Nanobody variants against a salmonid TOG array protein

The target was TOG array regulator of axonemal microtubules protein 1-like, from Salmoninae, possibly a single domain of it: MAQNHMDILMPKLHDICLAIINEVKNLRSAVSCAAMATLGDMYVHLQRAMDSEVEGTARVLLHKASEANTFIRQGANFALGHMVQSCTPTRVMNALLVGGLSHRNAAVRSCTAQHLERLAEVMGMARLLSGKKDLTDRFLIAVSKLAVDPAQEARHHGRNILRNVATNGDFAKMWDKFAPRKERESLREVISKVNLKERNI

The starting nanobody, numbered sequentially rather than by an antibody scheme, was: EVQLVESGGGLVQPGGSLTLSCAASGSVSSIRYMAWYRQAPGKKRELVAGIFSTGKTGYMDSVKGRFTISRDNAKNSVYLQMNSLRAEDTAVYYCAAVLIKDGRASEYWGQGTLVTVSS

The two are predicted to dock like this:
Amino acid sequence: MAQNHMDILMPKLHDICLAIINEVKNLRSAVSCAAMATLGDMYVHLQRAMDSEVEGTARVLLHKASEANTFIRQGANFALGHMVQSCTPTRVMNALLVGGLSHRNAAVRSCTAQHLERLAEVMGMARLLSGKKDLTDRFLIAVSKLAVDPAQEARHHGRNILRNVATNGDFAKMWDKFAPRKERESLREVISKVNLKERNI
Amino acid sequence: EVQLVESGGGLVQPGGSLTLSCAASGSVSSIRYMAWYRQAPGKKRELVAGIFSTGKTGYMDSVKGRFTISRDNAKNSVYLQMNSLRAEDTAVYYCAAVLIKDGRASEYWGQGTLVTVSS
Repeated sequence: MAQNHMDILMPKLHDICLAIINEVKNLRSAVSCAAMATLGDMYVHLQRAMDSEVEGTARVLLHKASEANTFIRQGANFALGHMVQSCTPTRVMNALLVGGLSHRNAAVRSCTAQHLERLAEVMGMARLLSGKKDLTDRFLIAVSKLAVDPAQEARHHGRNILRNVATNGDFAKMWDKFAPRKERESLREVISKVNLKERNI
Repeated sequence: EVQLVESGGGLVQPGGSLTLSCAASGSVSSIRYMAWYRQAPGKKRELVAGIFSTGKTGYMDSVKGRFTISRDNAKNSVYLQMNSLRAEDTAVYYCAAVLIKDGRASEYWGQGTLVTVSS
């Protein structure tokens, strides 16, 4: 599949994504799953050329992560995983946080936390804790909220992210600067235990 | 235009095992998802197991741990290994393939293969 950097290809891409989003909403589970697989393939094949579609497609996938149907939830999670691995990380972070961080449904917040953890691995701690506006601040605020989330799965992933970034030398400065005071207080114990765990391997 | 041919159905005792096969032919390169459905008499057709073009799999809750879906890309075939079979698994099993072309879905179905779990 050709690289989609040209202006003449962009209108076609958006229209194709809209059609696929319609099939993601199809009542028949196999059709929805095939559509989500297609989005996954598009993220993998088109890479950063998909960036313009990341927010809109992610919104639909995050909604599908809350479905009662296990096939739909799994399909959504698989496609979101490909997005994290393939698309521009700052675009992916924005899409996850806008679409999922404050969602009323706990399954959506848990899915968001899971994929934010994956994204943090892709970006690396140096970039995440660089102090860059609209990156470090958004990231640490998001992690602080997820790490105290009422939903156990969201909290699990949020605390995993927190433990990992707390090993970085820039963490304390950036955490004090950007994380809200209430969450910093409630997470003090989690952070203090990080060095003890590293001694075990 | 995809043709799907199932095989492997039959009569089996409770606790037994059976392997279903589904061979796909025709325009197979656009297939994004393949699945096994089943339909017991008087019931709606239900999705049993599915496999994505990437190899990832999903299962309905009642068969998780007992059934395994797999694919052989060289043969364009999908298999359903069914272990620890129960009377409630008795149904006609259908292979389905879904293609996405230009954002539009097309669904193709096999003729079905009967699985009977009975003493």

All structures and binding outcomes here were predicted from modeled complexes, and none was measured.

The model suggested that the first mutation, Y33F, left affinity for the target far higher than before. In the binder's CDR1, Phe33 lay against the target's Ala30, Cys33 and Ala34, just as the tyrosine had, and this largely nonpolar patch probably suited a ring without a hydroxyl. Elsewhere, binder Thr54 gained contacts, including a hydrogen bond to target His82, while binder Tyr37 and Ile100 lost touch with target Ala30 and Thr38, respectively. The mutant became the incumbent, the design to build on and compare against.

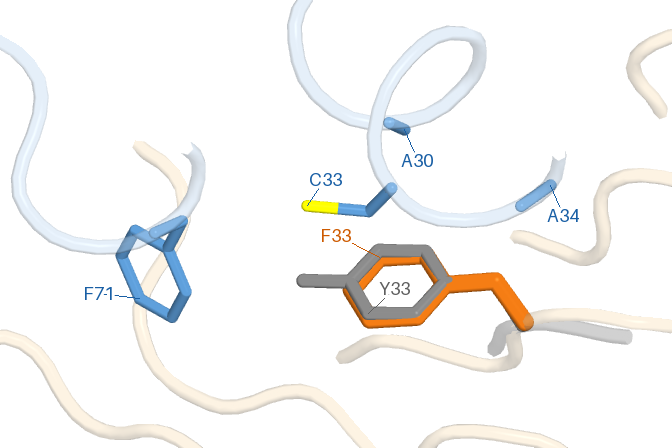
Y33F, with the old side chain in gray, the new one in orange, and target Ala30, Cys33, Ala34 and Phe71 in blue. Here and below, any dashes link polar atoms that lie close in one sampled model; the description keeps to bonds found in a majority of the models.

K56G, in CDR2, was flagged for a predicted gain in affinity. Lys56 had rested against the target's Phe78 and His82, whereas glycine only grazed Phe78, and binder Ile100 recovered its contact with target Thr38. Holding a long, charged side chain beside those rings may have cost more than the packing returned. K56G joined Y33F in the incumbent.

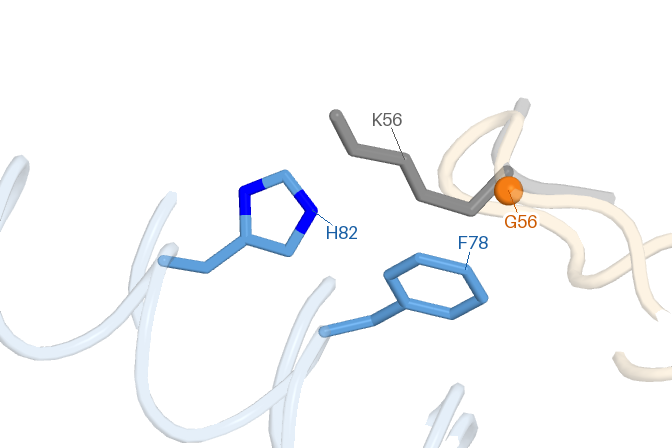
K56G beside target Phe78 and His82.

Together, F52M and T54V likely disfavored complex formation, according to the prediction. In CDR2, Met52 kept the ring's contacts with target Ala37, Gly75 and Phe78 but traded Cys33 for Met36. Val54 stayed against target Asp41 and His82 and traded Gly40 for Phe78. Losing a rigid ring could have hurt, as could putting a nonpolar group beside an aspartate, but the effects could not be separated. Neither mutation was kept.

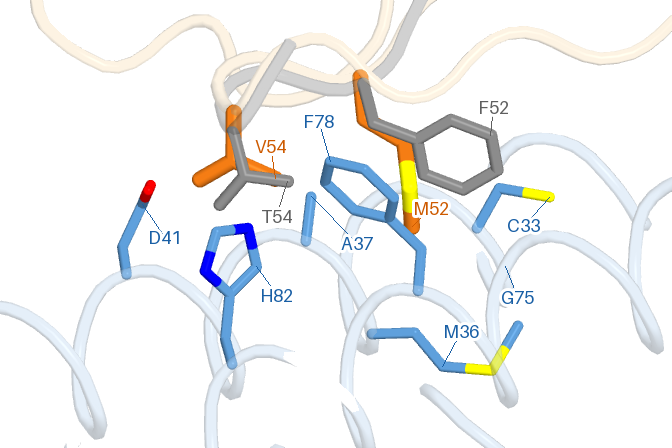
F52M and T54V among target Cys33, Met36, Ala37, Asp41, Gly75, Phe78 and His82.

When Y59I was introduced, predicted binding held about steady. Tyrosine and isoleucine at this CDR2 position both only skirted the target's Thr70, Phe71 and Gln74, so there was apparently little to gain or lose. The incumbent stayed.

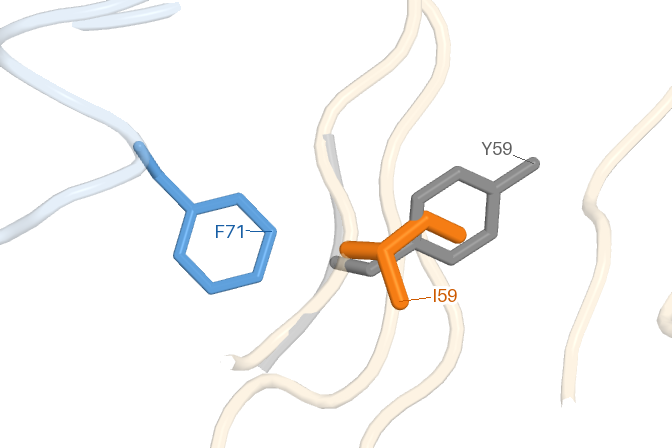
Y59I near target Phe71.

Modeling indicated that R32L left affinity far lower than before. In CDR1, Arg32 had lain along the target's Ala34 and Thr38 and formed a salt bridge with Asp41. Leucine has neither the reach nor the charge for that pairing, a plausible cause of the loss, although the mutant could not be placed reliably enough to inspect. Arg32 was retained.

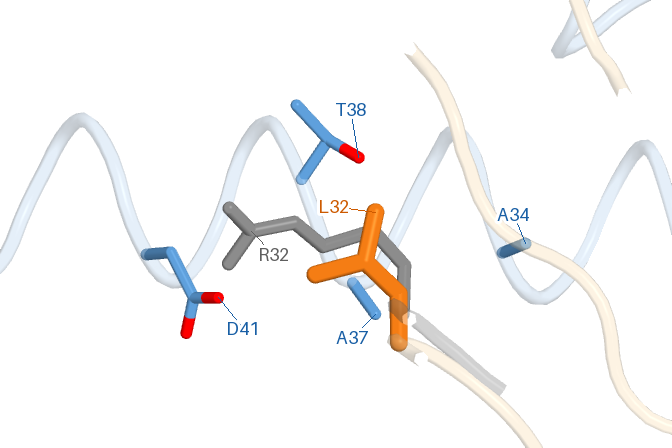
R32L with target Ala34, Ala37, Thr38 and Asp41.

The CDR1 pair R32Q and F33L drew a flag for a large predicted loss of affinity. Glutamine removed the charge facing target Asp41, and leucine removed the ring covering target Ala30, Cys33 and Ala34. No trustworthy arrangement of the complex emerged. The result fitted a need for Arg32, though the share due to F33L was unknown, and both mutations were dropped.

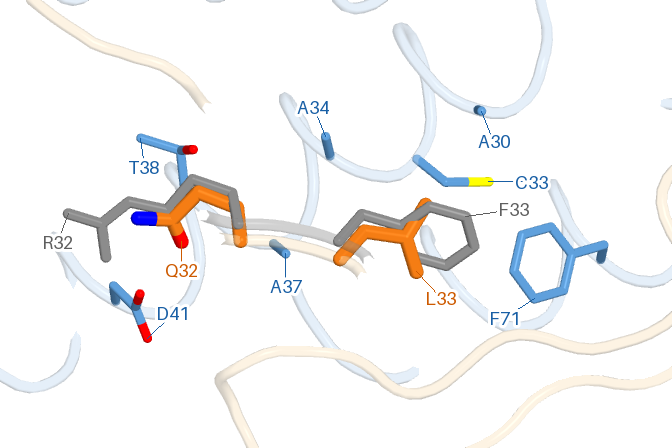
R32Q and F33L with target Ala30, Cys33, Ala34, Ala37, Thr38, Asp41 and Phe71.

D102N was predicted to leave complex formation essentially unaffected. This CDR3 residue sat at the fringe of the interface, scarcely reaching target Ala19 as either aspartate or asparagine, so its charge seemed unimportant. The mutation was not carried forward.

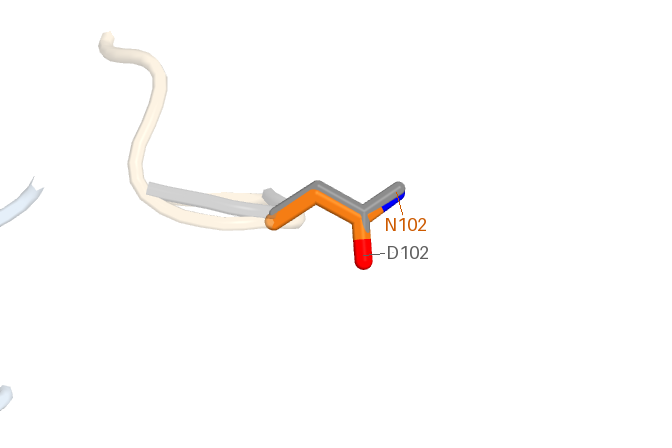
D102N, with no target residue close enough to be drawn.

Introducing F52Y and G58S in CDR2 gave tighter predicted binding. Tyr52 preserved the ring's contacts with target Cys33, Ala37, Gly75 and Phe78 and added a hydrogen bond to the backbone of Phe71. Where Gly58 had hardly met the target, Ser58 nestled against Phe71 and Gln74 and hydrogen-bonded to the latter. Each added interactions with little extra bulk, and either or both could have produced the gain. Both entered the incumbent.

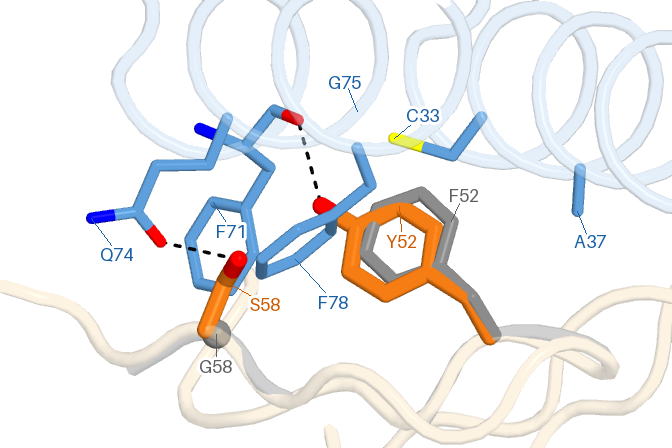
F52Y and G58S with target Cys33, Ala37, Phe71, Gln74, Gly75 and Phe78.

The model put affinity far lower after S53R. Ser53 in CDR2 had hydrogen-bonded to target Asp41. Arginine might seem a natural partner for that acid, but it made only glancing contact with Asp41 and nearby Ala37, and binder Arg32 lost its contact with target Thr38. The site probably called for a short side chain with a well-placed hydroxyl. Serine stayed.

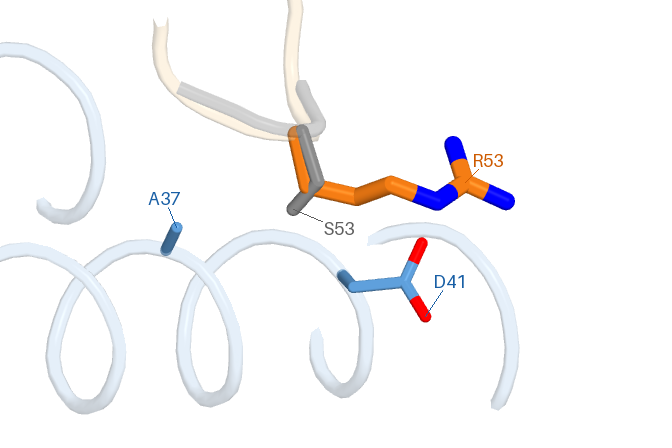
S53R beside target Ala37 and Asp41.

E107L was flagged for a steep fall in computed affinity. Glu107 in CDR3 had pressed against the target's Arg28 and Val31, forming a salt bridge with the arginine. Leucine could offer nonpolar surface but no countercharge, which may explain the fall, though the mutant's position on the target was too uncertain to check. It was set aside.

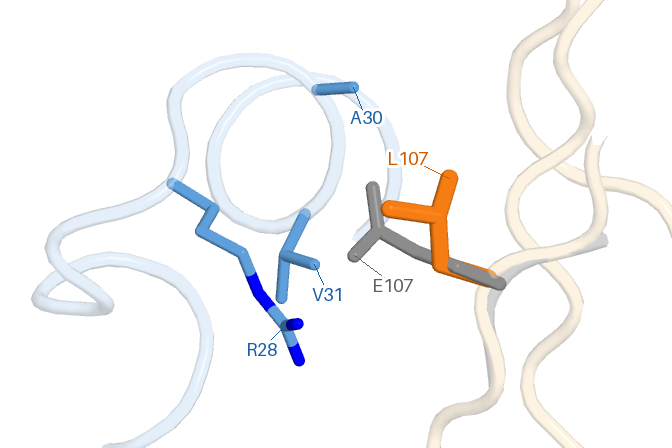
E107L laid onto the earlier design's pose, with target Arg28, Ala30 and Val31.

Y59A likely made little difference to the modeled complex's formation. Like the tyrosine, Ala59 remained marginal to target Thr70 and Phe71. That the whole ring could go reinforced the impression that this binder side chain contributed little. The incumbent was unchanged.

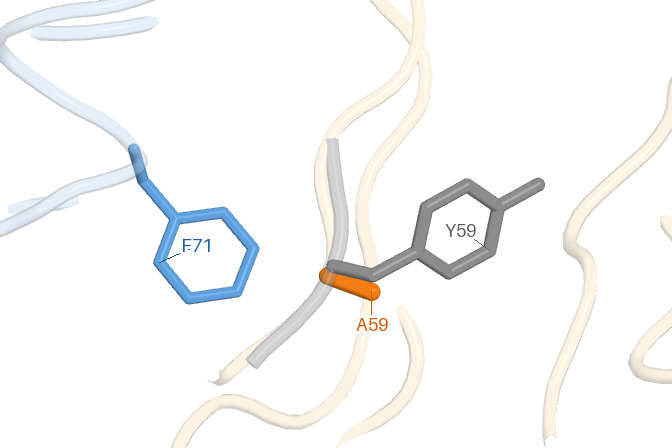
Y59A near target Phe71.

With S58V in place, predicted binding loosened. Valine kept the contacts with target Phe71 and Gln74 and reached Thr70, but lost the hydrogen bond to Gln74. Binder Tyr52 meanwhile gained a hydrogen bond to the backbone of target Gly75. Despite the additions, a branched, wholly nonpolar side chain may have sat poorly in this partly polar spot. Ser58 remained.

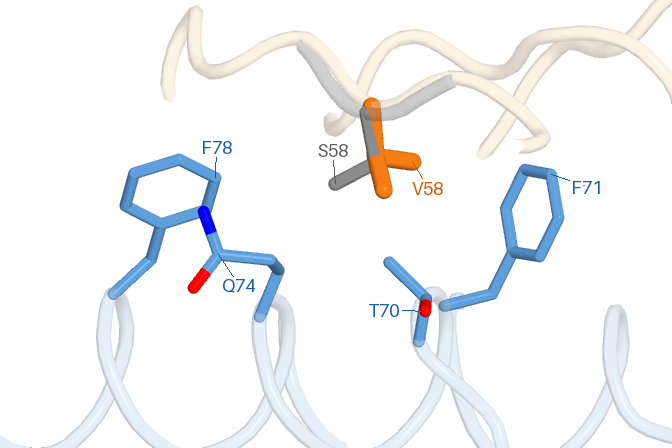
S58V with target Thr70, Phe71, Gln74 and Phe78.

The model suggested that G56F with S58T left affinity far below the incumbent's. Phe56 leaned on target Phe78, while Thr58 touched target Phe71 and kept the hydrogen bond to Gln74. However, binder Tyr52 lost its bond to the Phe71 backbone and its contact with target Gly75, and binder Arg32 parted from target Thr38. Framework residue Tyr37 newly engaged target Ala30. Such scattered changes hinted that added bulk had shifted the binder, and the pair was rejected.

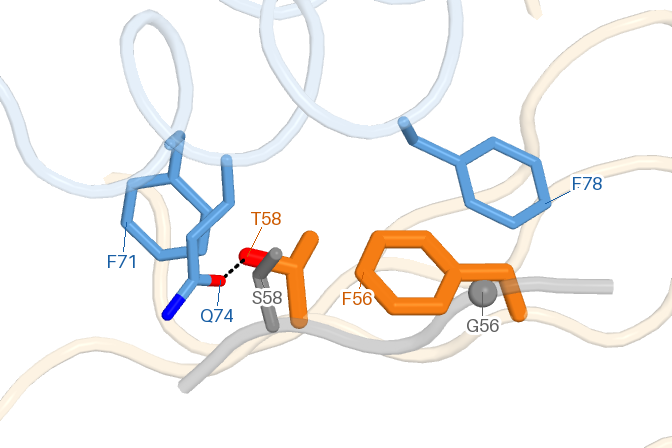
G56F and S58T with target Phe71, Gln74 and Phe78.

The flag on S58R was a large predicted affinity loss. Serine had fitted closely against target Phe71 and Gln74, where a long, charged side chain probably lacked room. The model settled on no dependable binding geometry that could confirm this, and the incumbent stood.

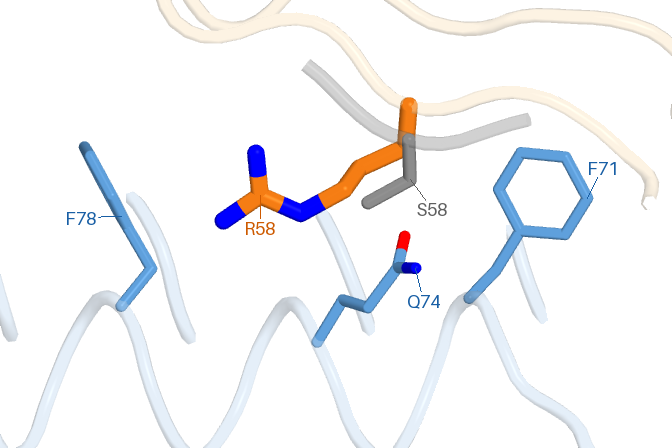
S58R with target Phe71, Gln74 and Phe78.

S53N combined with Y59F was predicted to disfavor complex formation. Asn53 lost the hydrogen bond to target Asp41 and only brushed that residue and Ala37. Phe59 stayed as peripheral as the tyrosine. Given the earlier tolerance at binder position 59, S53N was the likelier cause, although it was not tested alone. Neither was adopted.

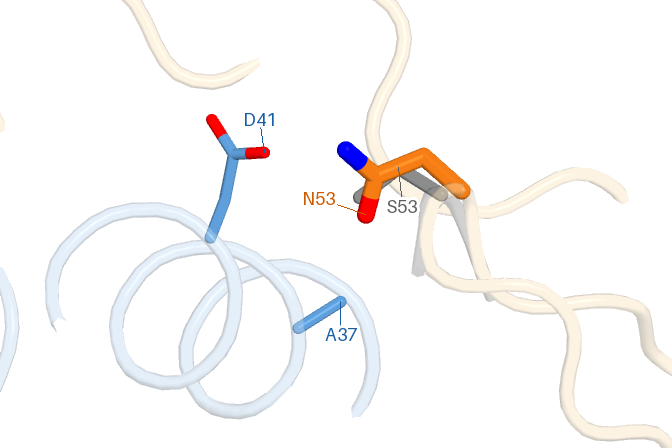
S53N beside target Ala37 and Asp41.

Introducing S58A left expected binding about level. Alanine still sat against target Phe71 and Gln74 without the hydrogen bond, suggesting that a compact fit mattered more here than the bond itself. The incumbent kept its serine.

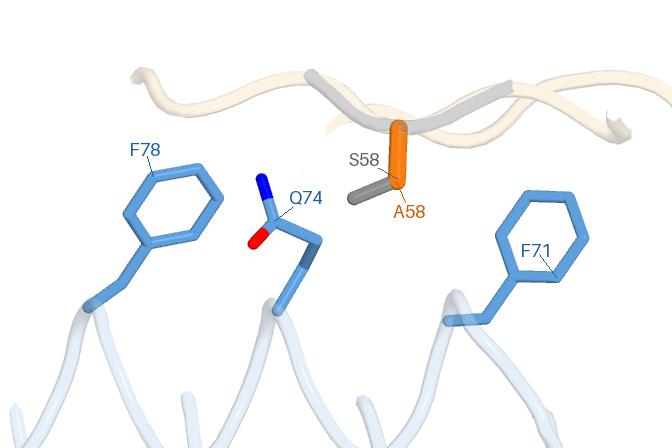
S58A with target Phe71, Gln74 and Phe78.

By the model's estimate, S58T alone left affinity roughly where it was. Threonine touched target Thr70, Phe71 and Gln74 without serine's hydrogen bond. Valine had done the same and fared worse, so these contacts did not explain the difference, though threonine's polarity may have helped. The result also pointed to G56F as the main liability in the earlier pair. S58T was not kept.

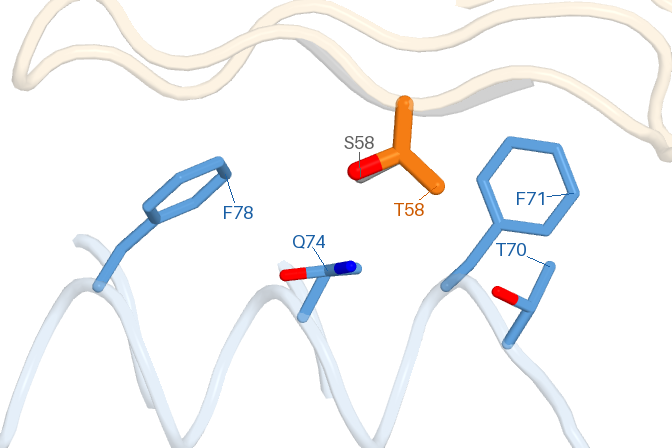
S58T with target Thr70, Phe71, Gln74 and Phe78.

The best design overall carried Y33F, F52Y, K56G and G58S. It had a confidently modeled interface and was predicted to bind far better than the starting nanobody.

Its sequence was: EVQLVESGGGLVQPGGSLTLSCAASGSVSSIRFMAWYRQAPGKKRELVAGIYSTGGTSYMDSVKGRFTISRDNAKNSVYLQMNSLRAEDTAVYYCAAVLIKDGRASEYWGQGTLVTVSS

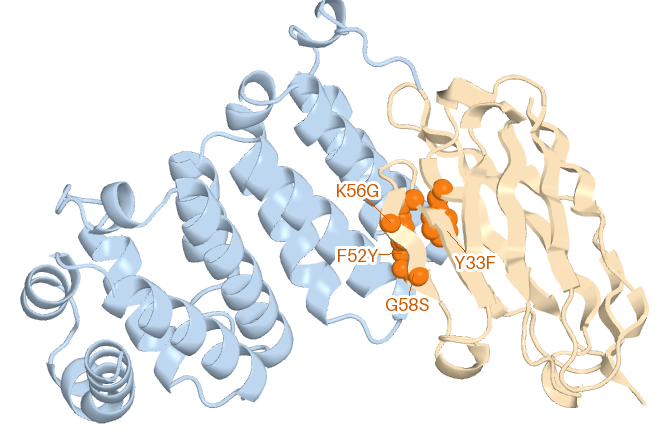
The final complex, with the target in pale blue, the binder in pale orange and the side chains that differ from the start as orange spheres.

For this target, the predictions favored a binder that covered its nonpolar helical surface and matched the charges nearby. Binder Phe33 did better than tyrosine over target Ala30, Cys33 and Ala34. An aromatic ring at binder position 52 lay against target Ala37, Gly75 and Phe78, with tyrosine favored when introduced alongside Ser58. Binder Leu47, Met60, Val98, Ile100 and Ala105 added further packing but were never varied. The polar pairings to preserve were binder Arg32 and Ser53 with target Asp41, and binder Glu107 with target Arg28.

The predictions also favored keeping parts of the binder's CDR2 small, with glycine at 56 and serine, alanine or threonine at 58, while the mutations tried at 59 and 102 offered no gain. They argued against replacing either salt-bridging residue with leucine, enlarging Ser53, putting bulk at 56, or placing valine or arginine at 58.